Designing a minibinder against a ribonuclease P protein

The target is the ribonuclease P protein component from Phycisphaerae: MVSPCRGLLSSTSVPEAPLHFRQRHRLSHAREFAAAFNAKVRKSRGPLLVFTLPNDLGHSRLGLSVGTRVGNAVARNRVKRLIREAFRLEQHALVIDGRGYDIVATVRPAARGDGSARPRQPLMPLASLRRVLVDLVREADTEWRRRERRDAAAGSEAQP

The starting binder is: DEEDIKIFIKIAESALENGDGEDFADFLQDFLDDDDDEDFGENPEFRAFLKKLLKKVLKKLKQ

Predicted complex (target, then binder):
Amino acid sequence: MVSPCRGLLSSTSVPEAPLHFRQRHRLSHAREFAAAFNAKVRKSRGPLLVFTLPNDLGHSRLGLSVGTRVGNAVARNRVKRLIREAFRLEQHALVIDGRGYDIVATVRPAARGDGSARPRQPLMPLASLRRVLVDLVREADTEWRRRERRDAAAGSEAQP
Amino acid sequence: DEEDIKIFIKIAESALENGDGEDFADFLQDFLDDDDDEDFGENPEFRAFLKKLLKKVLKKLKQ
Repeated sequence: MVSPCRGLLSSTSVPEAPLHFRQRHRLSHAREFAAAFNAKVRKSRGPLLVFTLPNDLGHSRLGLSVGTRVGNAVARNRVKRLIREAFRLEQHALVIDGRGYDIVATVRPAARGDGSARPRQPLMPLASLRRVLVDLVREADTEWRRRERRDAAAGSEAQP
Repeated sequence: DEEDIKIFIKIAESALENGDGEDFADFLQDFLDDDDDEDFGENPEFRAFLKKLLKKVLKKLKQ
């Protein structure tokens, strides 16, 4: 049993759903990106930075915000493909106890001024990126649960 | 989209007040660069607004 999802709060069943990155997994409106930023729950590790916002969809969604400071179009596309692939492979692990997240992933430059730190190669190995992405979303979920408890104690009807 | 504009303005103001202005400027810059290529219908007026907003945020950060 190598599944990390043996939590007392979630099912032990393993879903057999296909691993696709489809339109429904994609943030497609500017306000969705802005909402994730504005929620102020961001987590980072190395060059990867994610902004999270819980949703009510039962699955997570990904928005990519990878700018020219990462490099040229080839470098940007390579990084975006890598993050999409990590998301696709981990899409079930990115749903925490049935809660899906809108995730905006960005890439910080590894080193300013070096230029060579811009990806002439992938952001990090795919296996590492998969682990980092899941870990960051789990850390964000912990923080969101704390906010939720705090808001419920102060008055649950006041939530946005 | 007028609601998107209002939301972005509120977020920019909050970011500047909270010390998140540099992070928001980076976010907005990346959004402007990436958004053009793949995921959104292009709206030249909205992109022009976002570029002006980015300039304002960057200017405010240098104060």

All structures and binding effects here are computed rather than measured, so they may be mistaken.

What does F27M do in the binder's second helix?

Result: The mutant is predicted to bind more weakly. F27 lies against target F33, F37, F51 and V104, and with methionine the binder has no reliable placement. A flexible chain probably fills this hydrophobic patch less well than a flat ring.

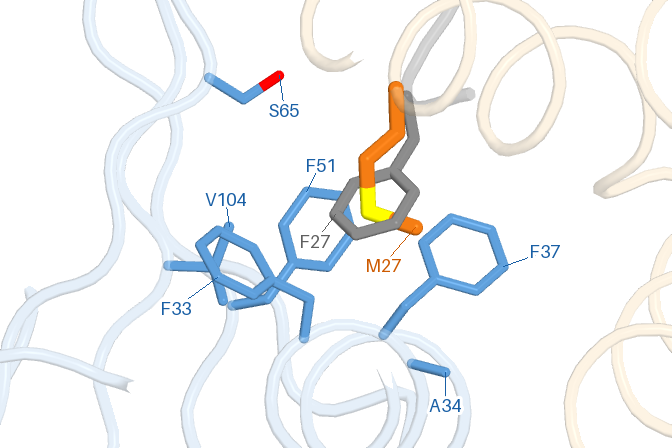
F27M near target F33, F37, F51 and V104, with the old side chain gray, the new one orange and target residues blue. Dashes in these pictures mark polar contacts in a single prediction; the discussion ignores those that don't recur across predictions.

How does I11S/F27Y, spanning the first and second helices, compare with the start?

Result: Weaker binding is predicted, and the pose is uncertain. Serine shortens a side chain that meets target A34, F37 and N38, while tyrosine brings a hydroxyl to the hydrophobic patch. Either could be costly.

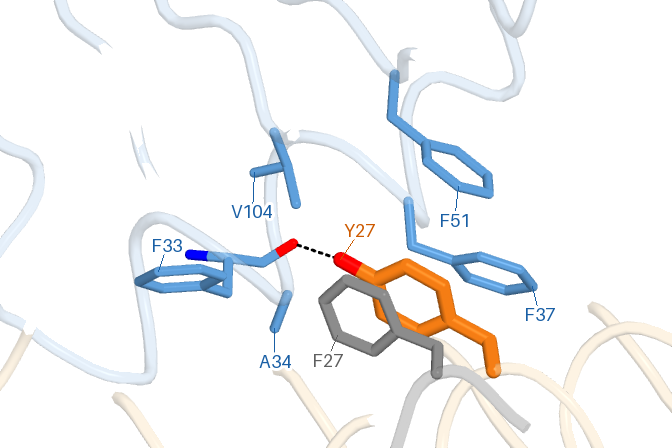
F27Y beside target F33, F37, F51 and V104.

What follows from D23W/F24S in the second helix?

Result: This mutant is predicted to bind much more weakly, with no dependable pose. Both original residues touch target F37, and D23 forms a salt bridge with target R42. The pair removes that charge and an aromatic contact together, so their effects cannot be separated.

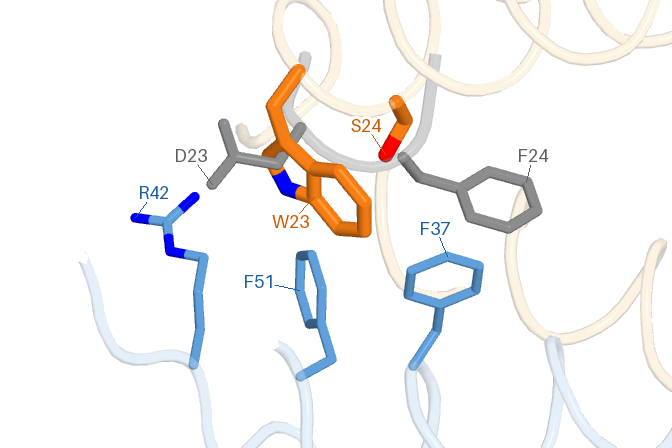
D23W/F24S with target F37, R42 and F51.

What happens when F27M joins two loop mutations in F27M/D34E/F40Y?

Result: The prediction is weaker binding than the start, again without a settled placement. Originally, D34 pairs with target K80, and F40 rests on target S28, H29 and F33. The loop mutations keep their charge and ring, respectively, but do not make up for F27M.

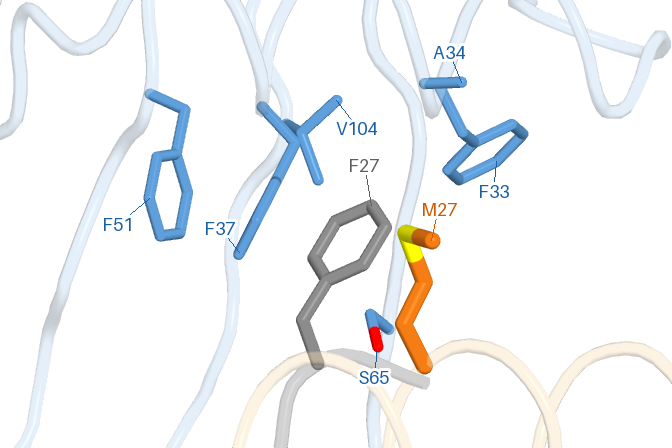
F27M among target F33, F37, F51 and V104.

How does D4E/F27Y/F40M fare, with mutations in both of these helices and the loop?

Result: Predicted binding is far weaker, and the pose is unresolved. The mutations lengthen the acid that pairs with target R31, add a hydroxyl at binder position 27 and remove the loop's ring. No single cause can be assigned, and the start remains the working design.

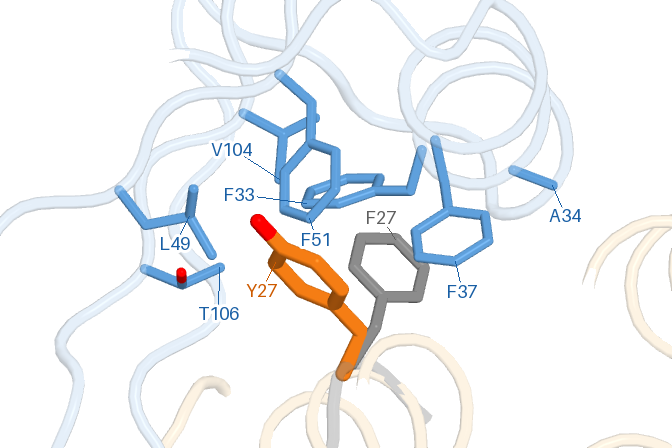
F27Y near target F33, F37 and F51, with the mutant laid onto the earlier pose.

What does the loop mutation F40D do by itself?

Result: The mutant is predicted to bind more tightly and becomes the working design. The ring's contacts with target S28, H29 and F33 give way to a faint touch on S28, while binder F27 gains contact with target A34. An acid may suit this arginine-rich target, or losing the ring may let the binder settle differently.

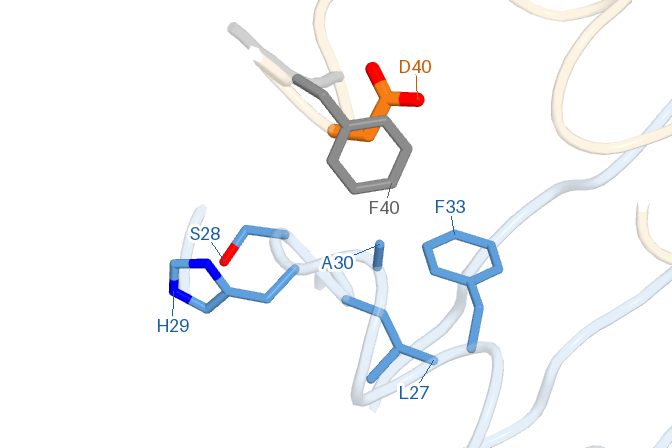
F40D beside target S28, H29 and F33.

What is the effect of F27M now that F40D is in place?

Result: Much weaker binding is predicted. F27 here meets target F33, A34, F37 and F51, and methionine again leaves the placement uncertain. Seen in two backgrounds, this suggests that the ring anchors the interface.

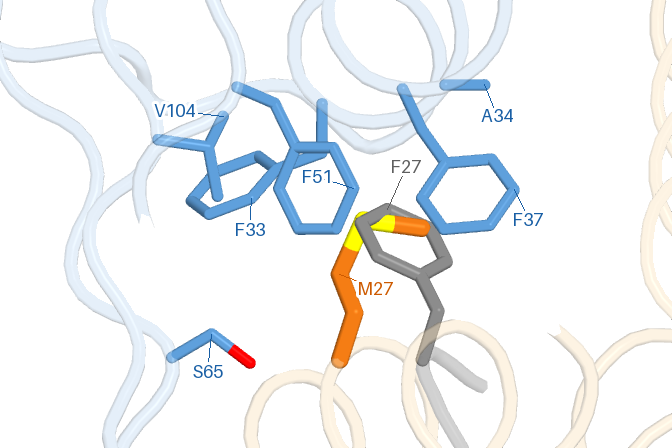
F27M with target F33, A34, F37 and F51.

How does the second helix respond to D26Y?

Result: This mutant is expected to bind more weakly. D26 forms a salt bridge with target R69, whereas tyrosine only grazes that arginine. The lost charge pairing is the likely cost.

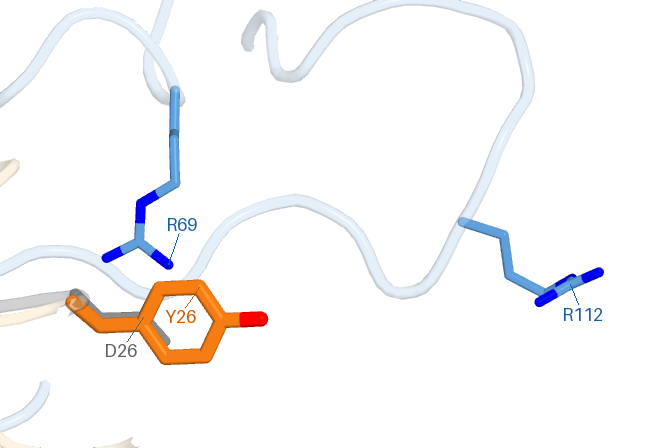
D26Y near target R69 and R112.

What comes of E38I/D39E in the loop?

Result: The pair is predicted to bind more tightly and is kept. Position 38 trades a salt bridge with target R26 for hydrophobic contact with target F33, while E39 lightly brushes target Q23, R26 and S28. Binder D34 gains contact with target S65, and binder D37 gains a backbone hydrogen bond with target R26. The loop seems to fit better, though neither mutation is tested alone.

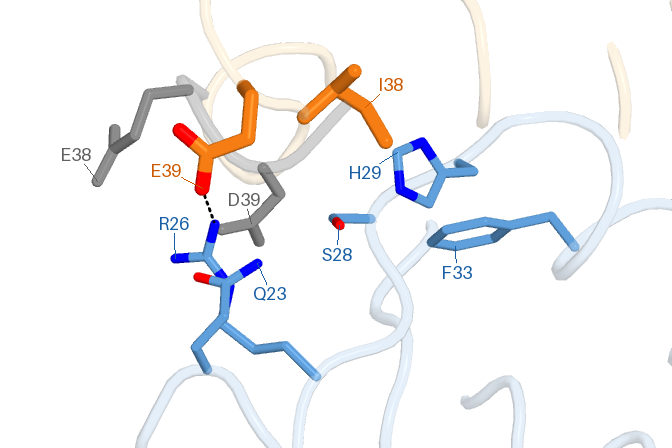
E38I/D39E near target R26, S28 and F33, with the old binder laid onto the new pose.

What does D4E/D30S do across the first two helices?

Result: Predicted binding weakens sharply. E4 loses the salt bridge and packing that D4 has with target R31. S30 still touches target S65, but gives up contact with G67, a salt bridge with R69 and a hydrogen bond to T106. Binder I7 and D34 also lose contacts, so the damage may come from either end of the interface or both.

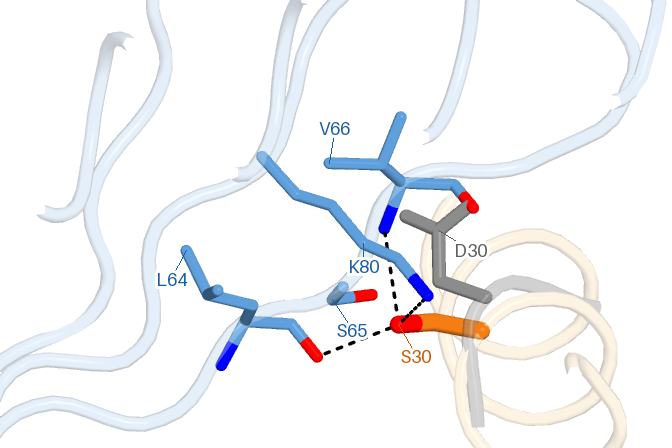
D30S near target S65 and V66, with the old binder laid onto the new pose.

How does I7F in the first helix affect binding?

Result: The mutant is predicted to bind more tightly, so F7 enters the working design. Isoleucine reaches only target R31, while phenylalanine also covers A34 and A35. Their small side chains probably leave room for a ring. In the loop, binder E39 now rests on target S28, and D40 hydrogen-bonds to the backbone of target A30.

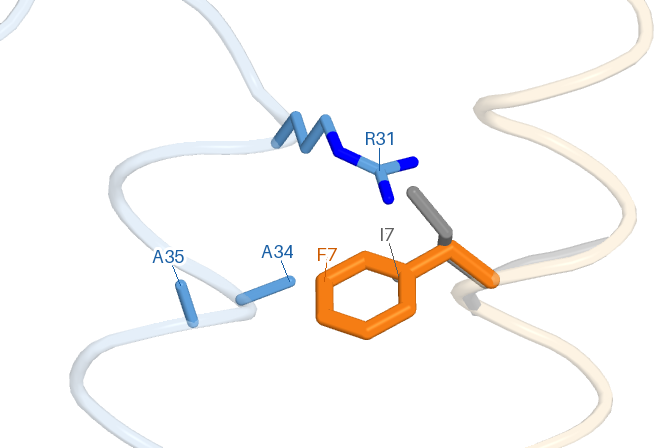
I7F against target R31, A34 and A35.

What about D20M, early in the second helix?

Result: Weaker binding is the prediction. Aspartate forms salt bridges with target K40 and R42, whereas methionine lies against target F37 and K40. The new packing apparently does not repay the lost charge.

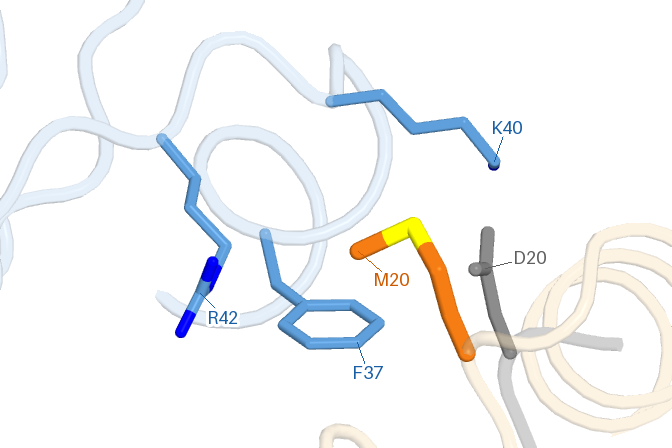
D20M with target F37, K40 and R42.

What does A25D do in the same helix?

Result: This mutant is predicted to bind far more weakly. Neither residue touches the target consistently, so contacts do not explain it. Aspartate favors helices less than alanine and may disturb the binder's fold.

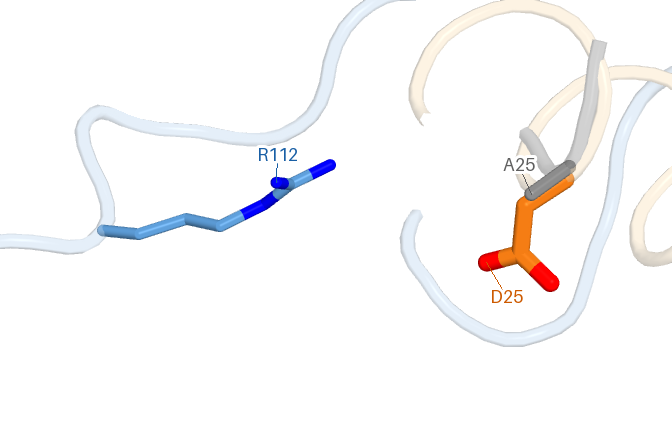
A25D with target R112.

How does Q29E/D37E, in the second helix and loop, compare with the working design?

Result: The computed binding is much weaker. E29 gains a hydrogen bond to target T68, where glutamine has no lasting contact, and E37 retains the salt bridge with target R84. However, binder D30 loses its bridge with target R69, and binder E39 loses its packing on target S28. These indirect losses may outweigh the new bond.

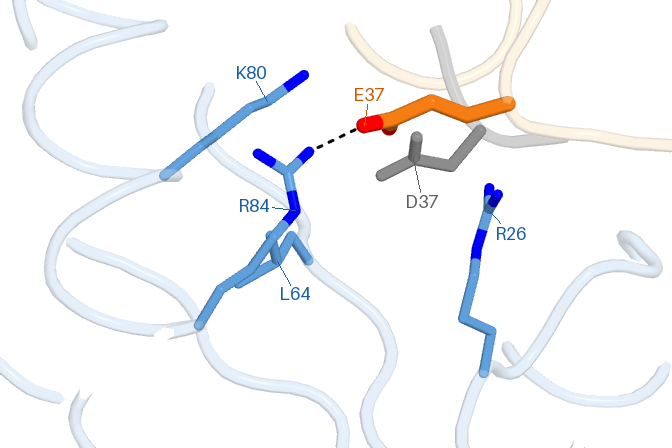
D37E near target R26, L64, K80 and R84.

What happens when D37E comes with two helix mutations, as I11V/D33E/D37E?

Result: Tighter binding is predicted, and all three mutations carry forward. V11 keeps contact with target F37 and N38 but not A34, and E33 preserves the contacts with target G67, T68 and R76. E37 now pairs with target K80 as well as R84, lies against L64 and K80, and makes a backbone hydrogen bond with R26. Its reach may help, but the previous mutant shows that the outcome depends on the accompanying mutations.

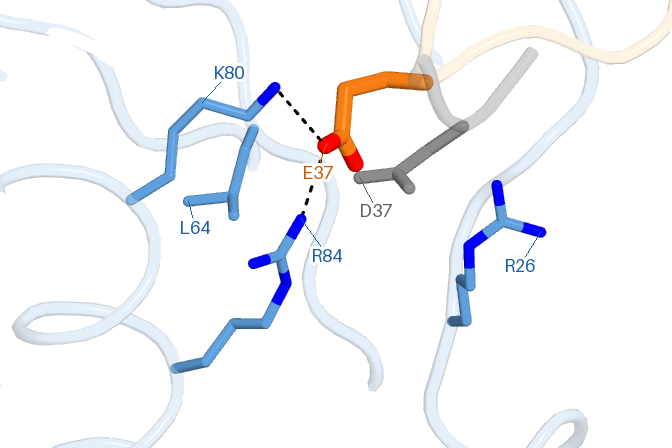
D37E among target R26, L64, K80 and R84.

What is the effect of V11G in the first helix?

Result: The mutant is predicted to bind more weakly. Valine sits on target F37 and N38, while glycine scarcely reaches N38. Binder F7 gains a backbone hydrogen bond with target N38, and binder D26 a salt bridge with target R69, but lost packing and a floppier helix probably count for more.

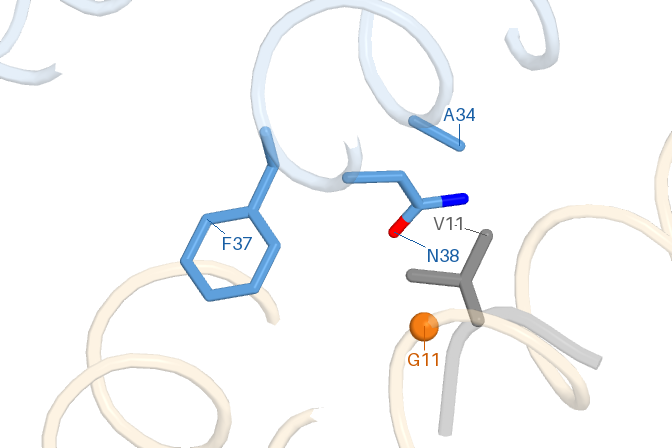
V11G near target A34, F37 and N38.

How does F31L in the second helix fare?

Result: It is predicted to bind more tightly and is adopted. Leucine keeps the contact with target F33 but loses the one with A30 and a backbone hydrogen bond with S65. Binder D30 also leaves target G67. These losses do not explain the gain, though a smaller side chain might relieve crowding.

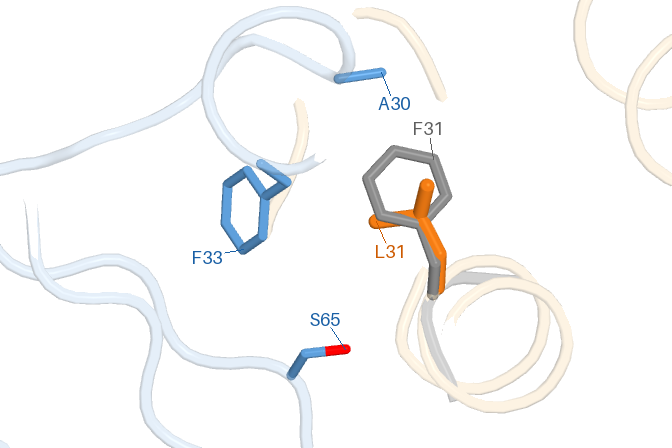
F31L beside target A30, F33 and S65.

The best design overall carries I7F/I11V/F31L/D33E/D37E/E38I/D39E/F40D. It has a confidently modelled interface and is predicted to bind much more tightly than the start: DEEDIKFFIKVAESALENGDGEDFADFLQDLLEDDDEIEDGENPEFRAFLKKLLKKVLKKLKQ

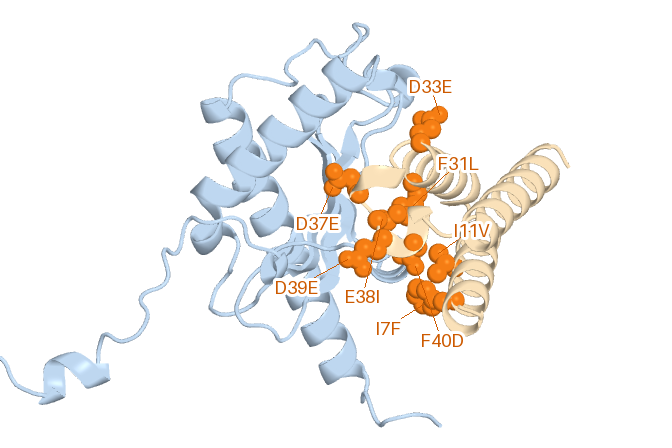
The final complex, with the target pale blue, the binder pale orange and side chains that differ from the start as orange spheres.

For this target, the predictions favor a hydrophobic center surrounded by acids. The center covers target A30, F33, A34 and F37, using phenylalanines at binder positions 7, 8, 24 and 27 and aliphatic side chains at 11, 31 and 38. Single mutations support a ring at 7 and 27, valine over glycine at 11, and leucine over phenylalanine at 31.

Around this center, binder D4 pairs with target R31, D20 and D23 with target R42, D30 with target R69, and D34 and E37 with target K80. Binder E33 hydrogen-bonds to target T68, and position 40 does better as aspartate than as phenylalanine.

The predictions argue against methionine at 27 and against replacing the acids at 20 or 26 with large neutral side chains. Mutants containing F27Y, D23W/F24S or D4E/D30S also fare poorly, although individual causes remain unclear. Added negative charge is not favored everywhere: at position 25, which makes no steady target contact, alanine is strongly preferred to aspartate.